Fitting a nanobody to a helical patch of a TilS substrate-binding domain

A protein surface that mixes hydrocarbon with charge poses two problems at once: a binder has to cover the greasy side chains closely, and it has to leave the nearby charges with either water or a partner. Our example is the TilS substrate-binding domain-containing protein from Nocardia mangyaensis, and the binder is a nanobody of 123 residues. All structures and binding outcomes here come from computational prediction, and none has been measured.

Target sequence: MLGSGDGDTDRPVLSIEILATAPAALRRRAVRTWLVGQGITGLVNAHLLAIDELVSNWRGQGGVAVGGGGGAHRLVVTREHGTLTVRVQPRTVAT

Starting nanobody: QVQLQESGGGLVQAGGSLRLSCAASERLDSFDLVGWFRQAPGREREFLAQILLSDGGKYYAESVKDRTTISRDNAKNTVYLEMNNLNADDTGIYFCAALKFLPYPNPGIEDYWGQGTQVTVSS

Co-folded model of the target and the binder:
């Protein structure tokens, strides 16, 4: 669906403000715990490093796809309004 | 219901010191991190200091680390911020914040903020 994940405002967000100055190990644990708490599995270090850059080295880059989506959708971690958010996106390439 | 209450703000003369307290409504060891932030009028809230409660690690913003100390008293469920050599730029509202990892069966992250205490440095 267009704007999928946008209508699911019940998903917990992760506030960046407290984490941005925390040690990297604590940031990584927090991101993992936050995603596991949402039922996301199959997280590898590459996911955690890329997501950590949304917190520690923000340049306006795009989100980070993670596992746990359905067959037609994927889950993407994005930085929005001072928080990390998990959004649902269609898997099909629209180009 | 986690509550954080800051105290110790008020009017301070330039060159003076402050000691703020953040009293928590539950044991400090239930939190993973407690920190201090401040906000001057019209500016974004900025980090000052934090303490990791699992190992006692302390971290400070570069701009204030030479005059700032964070500490805790577990018996009183209280985290302190001491800052010396104050100047007018230190005027603002000082907030205590905490972060908690939620355990199984419902893992997650929660953050909590106090209401803030005003510090005003007379020039």
């Amino acid at each position: 669906m267009l704007g999928s994940g946008d209508g699911d405002t019940d998903r917990p967000v992760l506030s960046i403000e407290i984490l941005a100055t925390a040690p990297a190990a604590l940031r990584r644990r927090a991101v993992r715990t936050w995603l596991v708490g949402q039922g996301i599995t199959g997280l590898v270090n590459a996911h955690l490093l890329a997501i950590d850059e949304l917190v520690s080295n923000w340049r306006g880059q795009g989100g980070v796809a993670v596992g746990g989506g359905g067959g037609a959708h994927r889950l993407v971690v994005t930085r929005e309004h001072g928080t990390l958010t998990v959004r649902v996106q269609p898997r099909t390439v629209a180009t | 219901q986690v509550q954080l209450q800051e105290s110790g703000g008020g009017l301070v003369q330039a060159g003076g010191s402050l000691r703020l307290s953040c009293a928590a409504s539950e044991r400090l060891d239930s939190f993973d991190l407690v920190g201090w932030f401040r906000q001057a009028p019209g500016r974004e809230r900025e980090f000052l200091a934090q303490i990791l409660l699992s190992d006692g690690g302390k971290y400070y913003a570069e701009s204030v680390k030479d005059r700032t100390t964070i500490s805790r008293d577990n018996a009183k469920n209280t985290v302190y911020l001491e800052m010396n050599n104050l100047n007018a730029d230190d005027t603002g509202i000082y907030f205590c914040a905490a972060l908690k990892f939620l355990p199984y069966p419902n893992p997650g992250i929660e953050d909590y903020w106090g209401q803030g205490t005003q510090v005003t440095v007379s020039s």

Residues are numbered sequentially along each chain, without an antibody numbering scheme. The site is mostly helical. On the target, Ile18, Leu19, Leu26, Ala30 and Trp34 supply nonpolar surface, while Glu17 and Arg29 supply charge. The nanobody meets it with all three CDR loops and part of its framework, where Phe37 and Trp113 lie against the target's Glu17 and Ile18, Phe47 lies against Thr21, and Arg45 pairs with Glu17. Each trial is compared with the baseline, the best design so far.

The first trial is L99M, in CDR3, and the prediction is a much worse binder. The nanobody's Leu99 rests on the target's Ile18 and Leu19, whereas the methionine variant has no reliably modelled binding position. Both side chains are hydrophobic, so the likely difference is shape: methionine is longer and more flexible, and may fill this space less neatly than branched leucine.

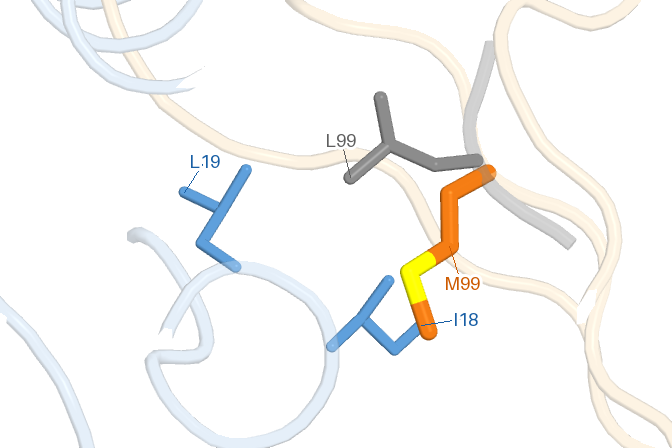
L99M beside target Ile18 and Leu19, overlaid on the baseline pose, with the old side chain gray, the new one orange and target residues blue. These views use one predicted model apiece and draw its polar contacts as dashes; the text counts only contacts that most of the models share.

The model suggests that P107R, also in CDR3, greatly hinders recognition of the target. Pro107 sits against the target's Gly37, and with arginine the complex cannot be placed with confidence. Glycine has no side chain, so a compact ring can approach the helix closely there. Arginine adds bulk and charge and removes proline's restraint on the loop, any of which could be responsible.

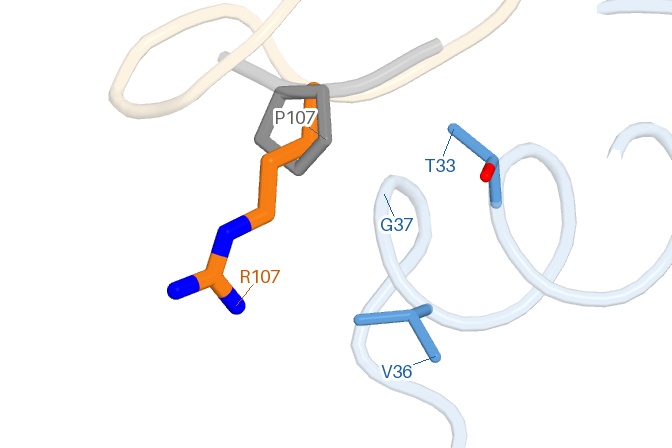
P107R with target Thr33, Val36 and Gly37.

The variant combining L99D and F101T in CDR3 is predicted to bind far less well than the baseline. Originally Leu99 covers the target's Ile18 and Leu19, and Phe101 covers Arg29, Ala30 and Thr33. No dependable pose remains. Putting a carboxylate against hydrocarbon is costly, and threonine covers less surface than phenylalanine, but this trial cannot divide the blame.

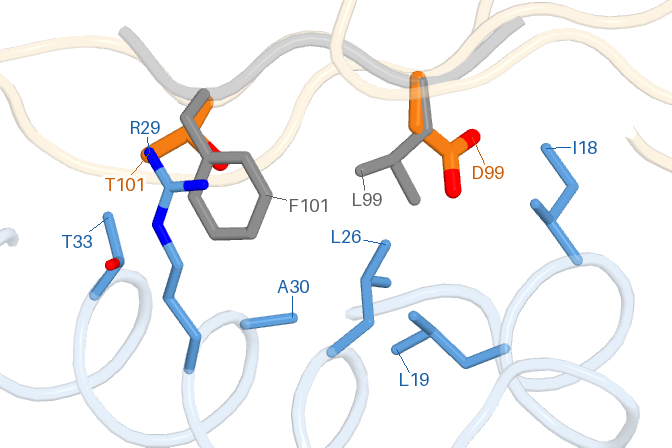
L99D and F101T overlaid on the baseline pose, with target Ile18, Leu19, Leu26, Arg29, Ala30 and Thr33.

Y59T, in CDR2, probably makes a much worse binder, according to the prediction. Tyr59 lies against the target's Pro23, a familiar pairing in which an aromatic face meets a proline ring. The threonine variant's placement is uncertain, plausibly because so short a side chain cannot supply that surface.

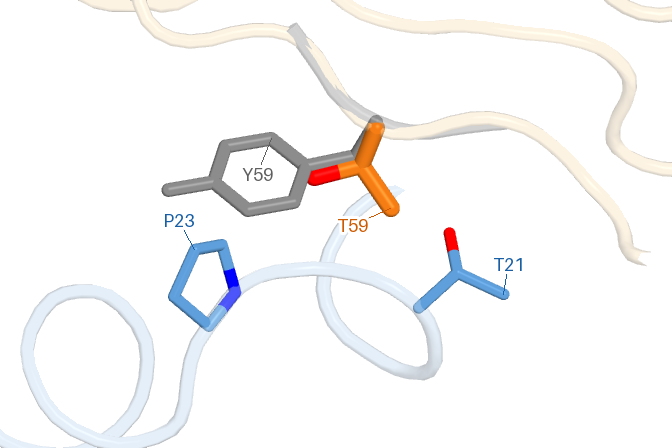
Y59T overlaid on the baseline pose, with target Thr21 and Pro23.

Our model indicates that D32Y, in CDR1, severely hinders recognition. Asp32 forms a salt bridge with the target's Arg29, and the tyrosine variant yields no trustworthy arrangement of the two proteins. An aromatic ring can stack on arginine, but it cannot balance its charge, which seems to matter here.

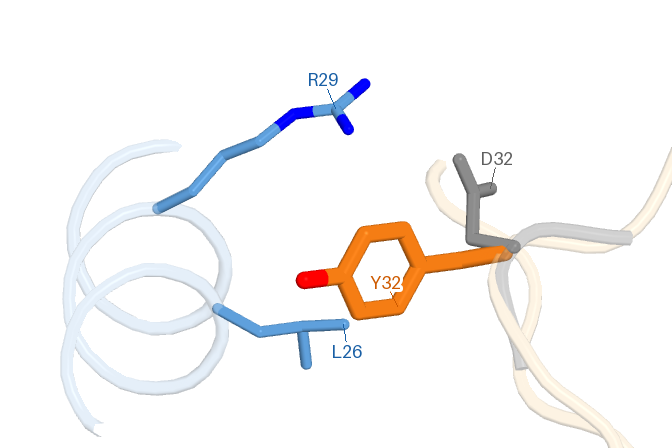
D32Y overlaid on the baseline pose, with target Leu26 and Arg29.

With G57K, in CDR2, predicted binding outperforms the baseline. Neither glycine nor lysine makes a lasting contact with the target, so the contacts do not explain the gain. An effect on the loop's conformation is possible. The mutation is carried forward into the new baseline.

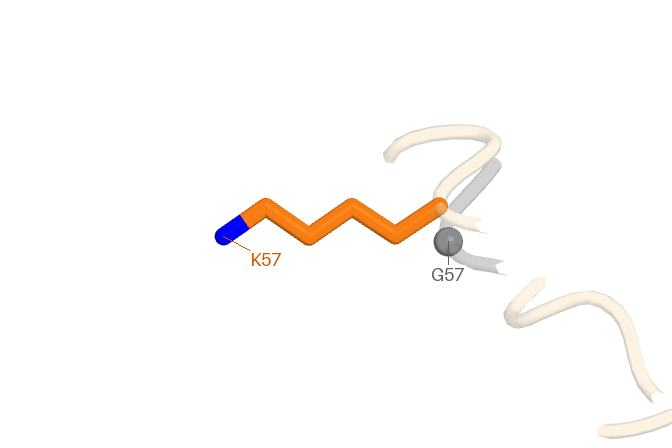
G57K, with no target residue near enough to be drawn.

Next is L33F, in CDR1, which is expected to be a much worse binder. Leu33 only grazes the target's Ile18, Ala22 and Leu26, yet phenylalanine leaves the model without a convincing pose. Light contact need not mean spare room, and a rigid ring may crowd either the target or the nanobody's own loops.

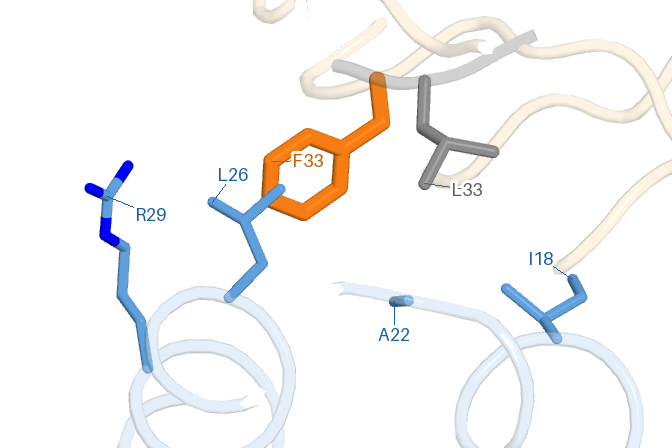
L33F with target Ile18, Ala22, Leu26 and Arg29.

The model suggests that L99M, now tried in the presence of Lys57, again hinders recognition greatly. Leucine still covers the target's Ile18 and Leu19, and methionine again gives no reliable placement. Seeing this in both backgrounds strengthens the inference that the position is sensitive to shape.

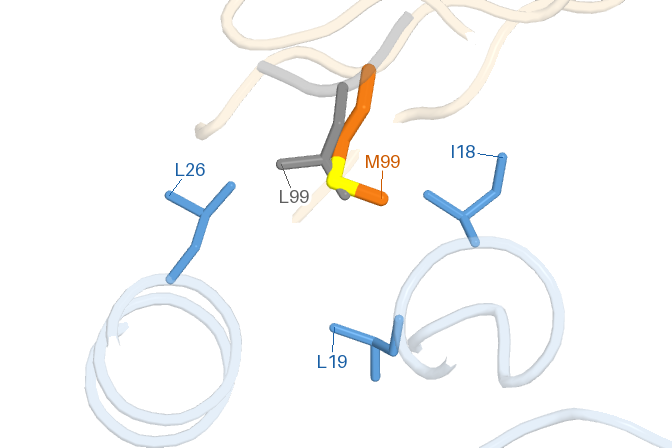
L99M with target Ile18, Leu19 and Leu26.

The F101I variant, changed in CDR3, is predicted to bind better than the baseline. At this stage Phe101 touches the target's Leu26, Arg29, Ala30 and Thr33, and isoleucine touches the same set. Elsewhere, the nanobody's Ile109 picks up the target's Trp34, while Leu99 loses its packing on Ile18 and Leu19. The contacts thus give no simple explanation, though a smaller, branched hydrophobe may settle against the helix more easily than a flat ring. Ile101 joins the baseline.

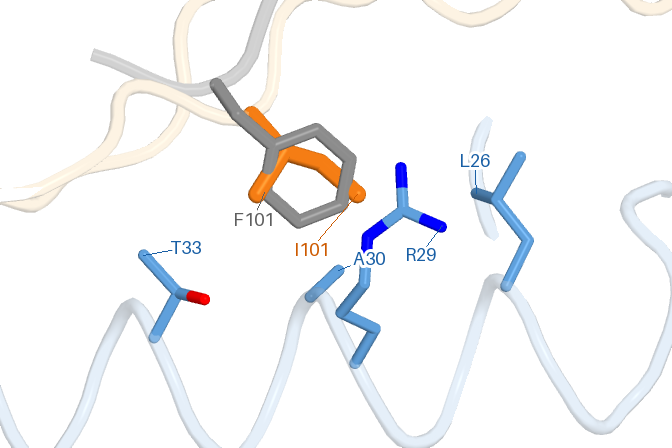
F101I with target Leu26, Arg29, Ala30 and Thr33.

Q50L in CDR2, together with I109V in CDR3, is predicted to give a better binder. Gln50 both lies against the target's Thr21 and hydrogen bonds to its backbone; leucine keeps the packing and gives up the bond. Val109 retains isoleucine's contacts with the target's Leu14, Ala30 and Trp34 but lets go of Thr33, and the nanobody's Leu99 returns to Ile18. A hydrogen bond at an interface replaces one made to water, so losing it can be cheap. Neither mutation can be credited alone, and both are kept.

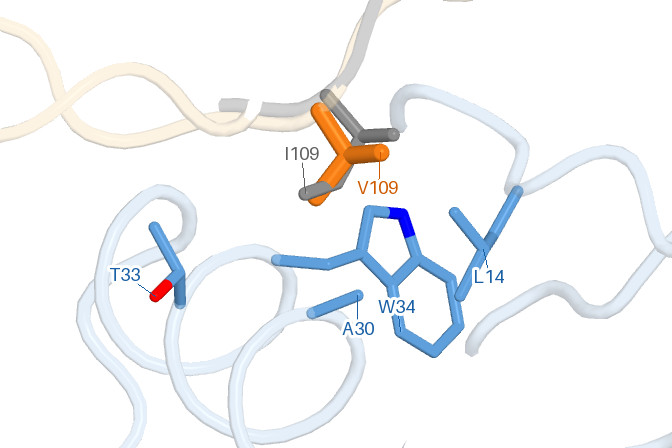
I109V with target Leu14, Ala30, Thr33 and Trp34.

Our model suggests that L102N with V109L, both in CDR3, strongly hinders recognition. Position 102 only brushes the target's Thr33, before and after. Leu109 keeps the target's Leu14 and Ala30 but loses Trp34, and the nanobody's Ile101 loses Arg29. Valine and isoleucine branch next to the backbone and leucine one carbon further out, which may suit this spot less well. That reading is tentative, since the asparagine arrives at the same time.

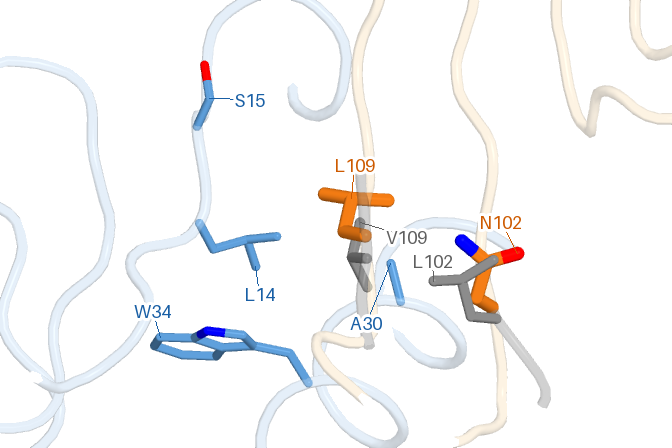
V109L and L102N with target Leu14, Ser15, Ala30 and Trp34.

Computed binding of the L33P variant falls below the baseline. In CDR1, Leu33 by now sits firmly on the target's Ala22 and Leu26, whereas proline contacts Ile18 and Leu26. The nanobody's Leu50 gains Ala22 and Val109 gains Thr33, but Ile101 loses Arg29, and Asp111 loses both its hydrogen bond to Ser15 and its contact with Ile18. Such scattered changes suggest that proline reshapes the backbone and shifts the whole fit. With the phenylalanine result, this points to a position well matched to leucine.

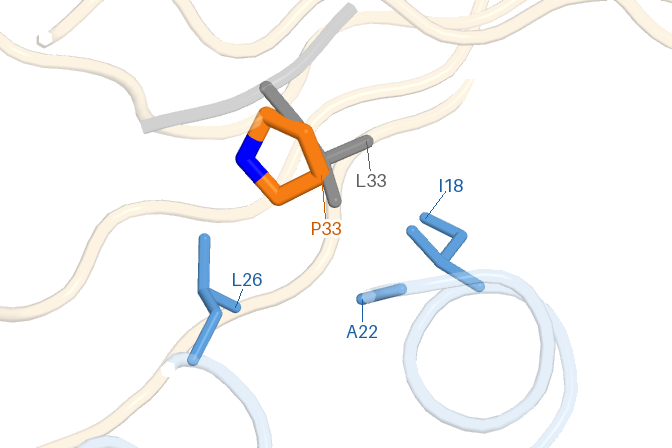
L33P with target Ile18, Ala22 and Leu26.

D32I, in CDR1, is likely to be a much worse binder in the model. Asp32 here touches the target's Leu26 as well as pairing with Arg29, and isoleucine preserves only the Leu26 contact. Although the nanobody's Val109 gains Thr33, its Leu33 loses Ala22, Leu99 loses Ile18 and Ile101 loses Leu26. Aromatic and aliphatic replacements both do badly, so the negative charge is probably what this position contributes.

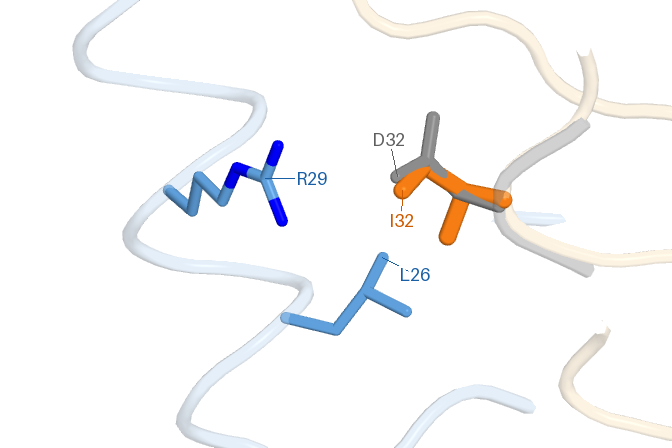
D32I with target Leu26 and Arg29.

The model suggests that A97L with D111K, at the two ends of CDR3, greatly hinders recognition. Ala97 and Asp111 both touch the target's Ile18, and Asp111 also hydrogen bonds to Ser15. The variant has no well-defined pose. Leucine may overfill the space that suits alanine, and lysine reverses a charge and cannot accept a hydrogen bond, but the effects are not separated.

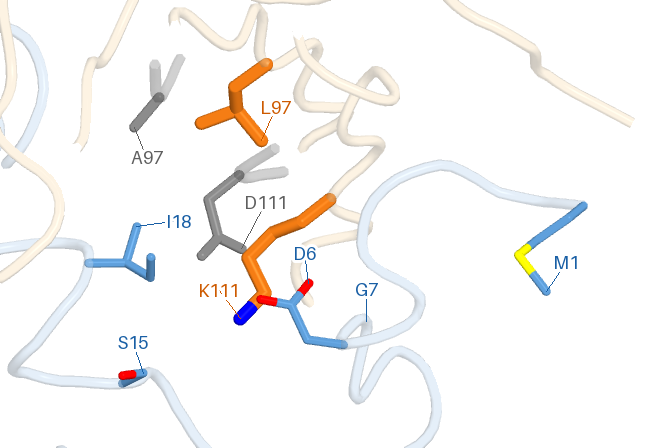
A97L and D111K with target Met1, Asp6, Gly7, Ser15 and Ile18.

The Y112F variant's predicted binding roughly parallels the baseline. Either ring, at the end of CDR3, makes only glancing contact with the target's Ile18, so the hydroxyl appears to add little. The baseline keeps tyrosine.

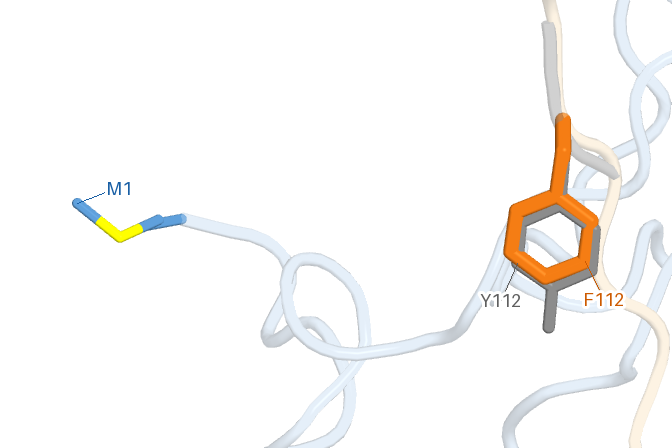
Y112F with target Met1.

L102T, in CDR3, is probably a neutral change by the same prediction. Leucine and threonine alike just skim the target's Thr33, and the nanobody's Val109 gains a contact with that residue without evident benefit. Leu102 stays. Tolerance of a polar residue here hints that V109L caused the earlier paired loss, although threonine is not asparagine.

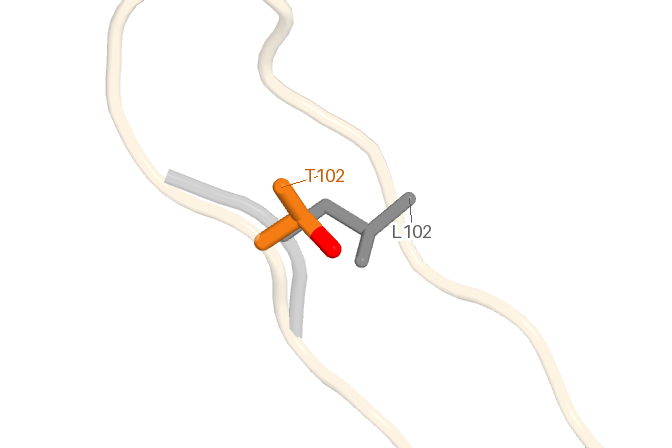
L102T, with no target residue near enough to be drawn.

The best design overall carries Q50L, G57K, F101I and I109V. It is predicted to bind far better than the starting nanobody, and its interface is modelled with confidence.

Final nanobody: QVQLQESGGGLVQAGGSLRLSCAASERLDSFDLVGWFRQAPGREREFLALILLSDGKKYYAESVKDRTTISRDNAKNTVYLEMNNLNADDTGIYFCAALKILPYPNPGVEDYWGQGTQVTVSS

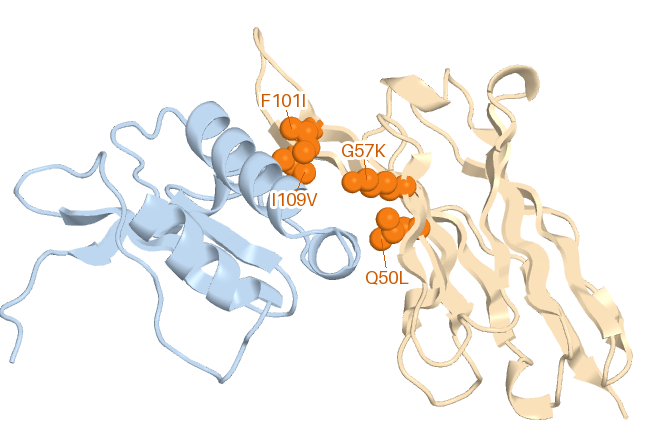
The final complex, with the target pale blue, the nanobody pale orange and the side chains that differ from the start as orange spheres.

What does this target want from a binder? The predictions favor closely fitted aliphatic side chains: Leu99 on the target's Ile18 and Leu19, Leu33 on Ala22 and Leu26, and Ile101 along the helix from Leu26 to Thr33. They also favor Val109 against the target's Leu14, Ala30 and Trp34 with Leu50 against Thr21, though only as a pair. Around these they favor an acid at binder position 32 for the target's Arg29, an aromatic ring at 59 for Pro23, and proline at 107 against Gly37. Lys57 helps in the model for reasons the contacts do not reveal. The framework contacts around the target's Glu17, Ile18 and Thr21 are present at both start and finish but are untested.

The predictions argue against removing the charge at binder position 32, shrinking 59, or placing phenylalanine or proline at 33, methionine at 99 or arginine at 107. The paired changes at 99 and 101, at 102 and 109, and at 97 and 111 are also best avoided, while positions 102 and 112 allow some variation. On this surface, being hydrophobic appears not to be enough, and the shape of each side chain matters too.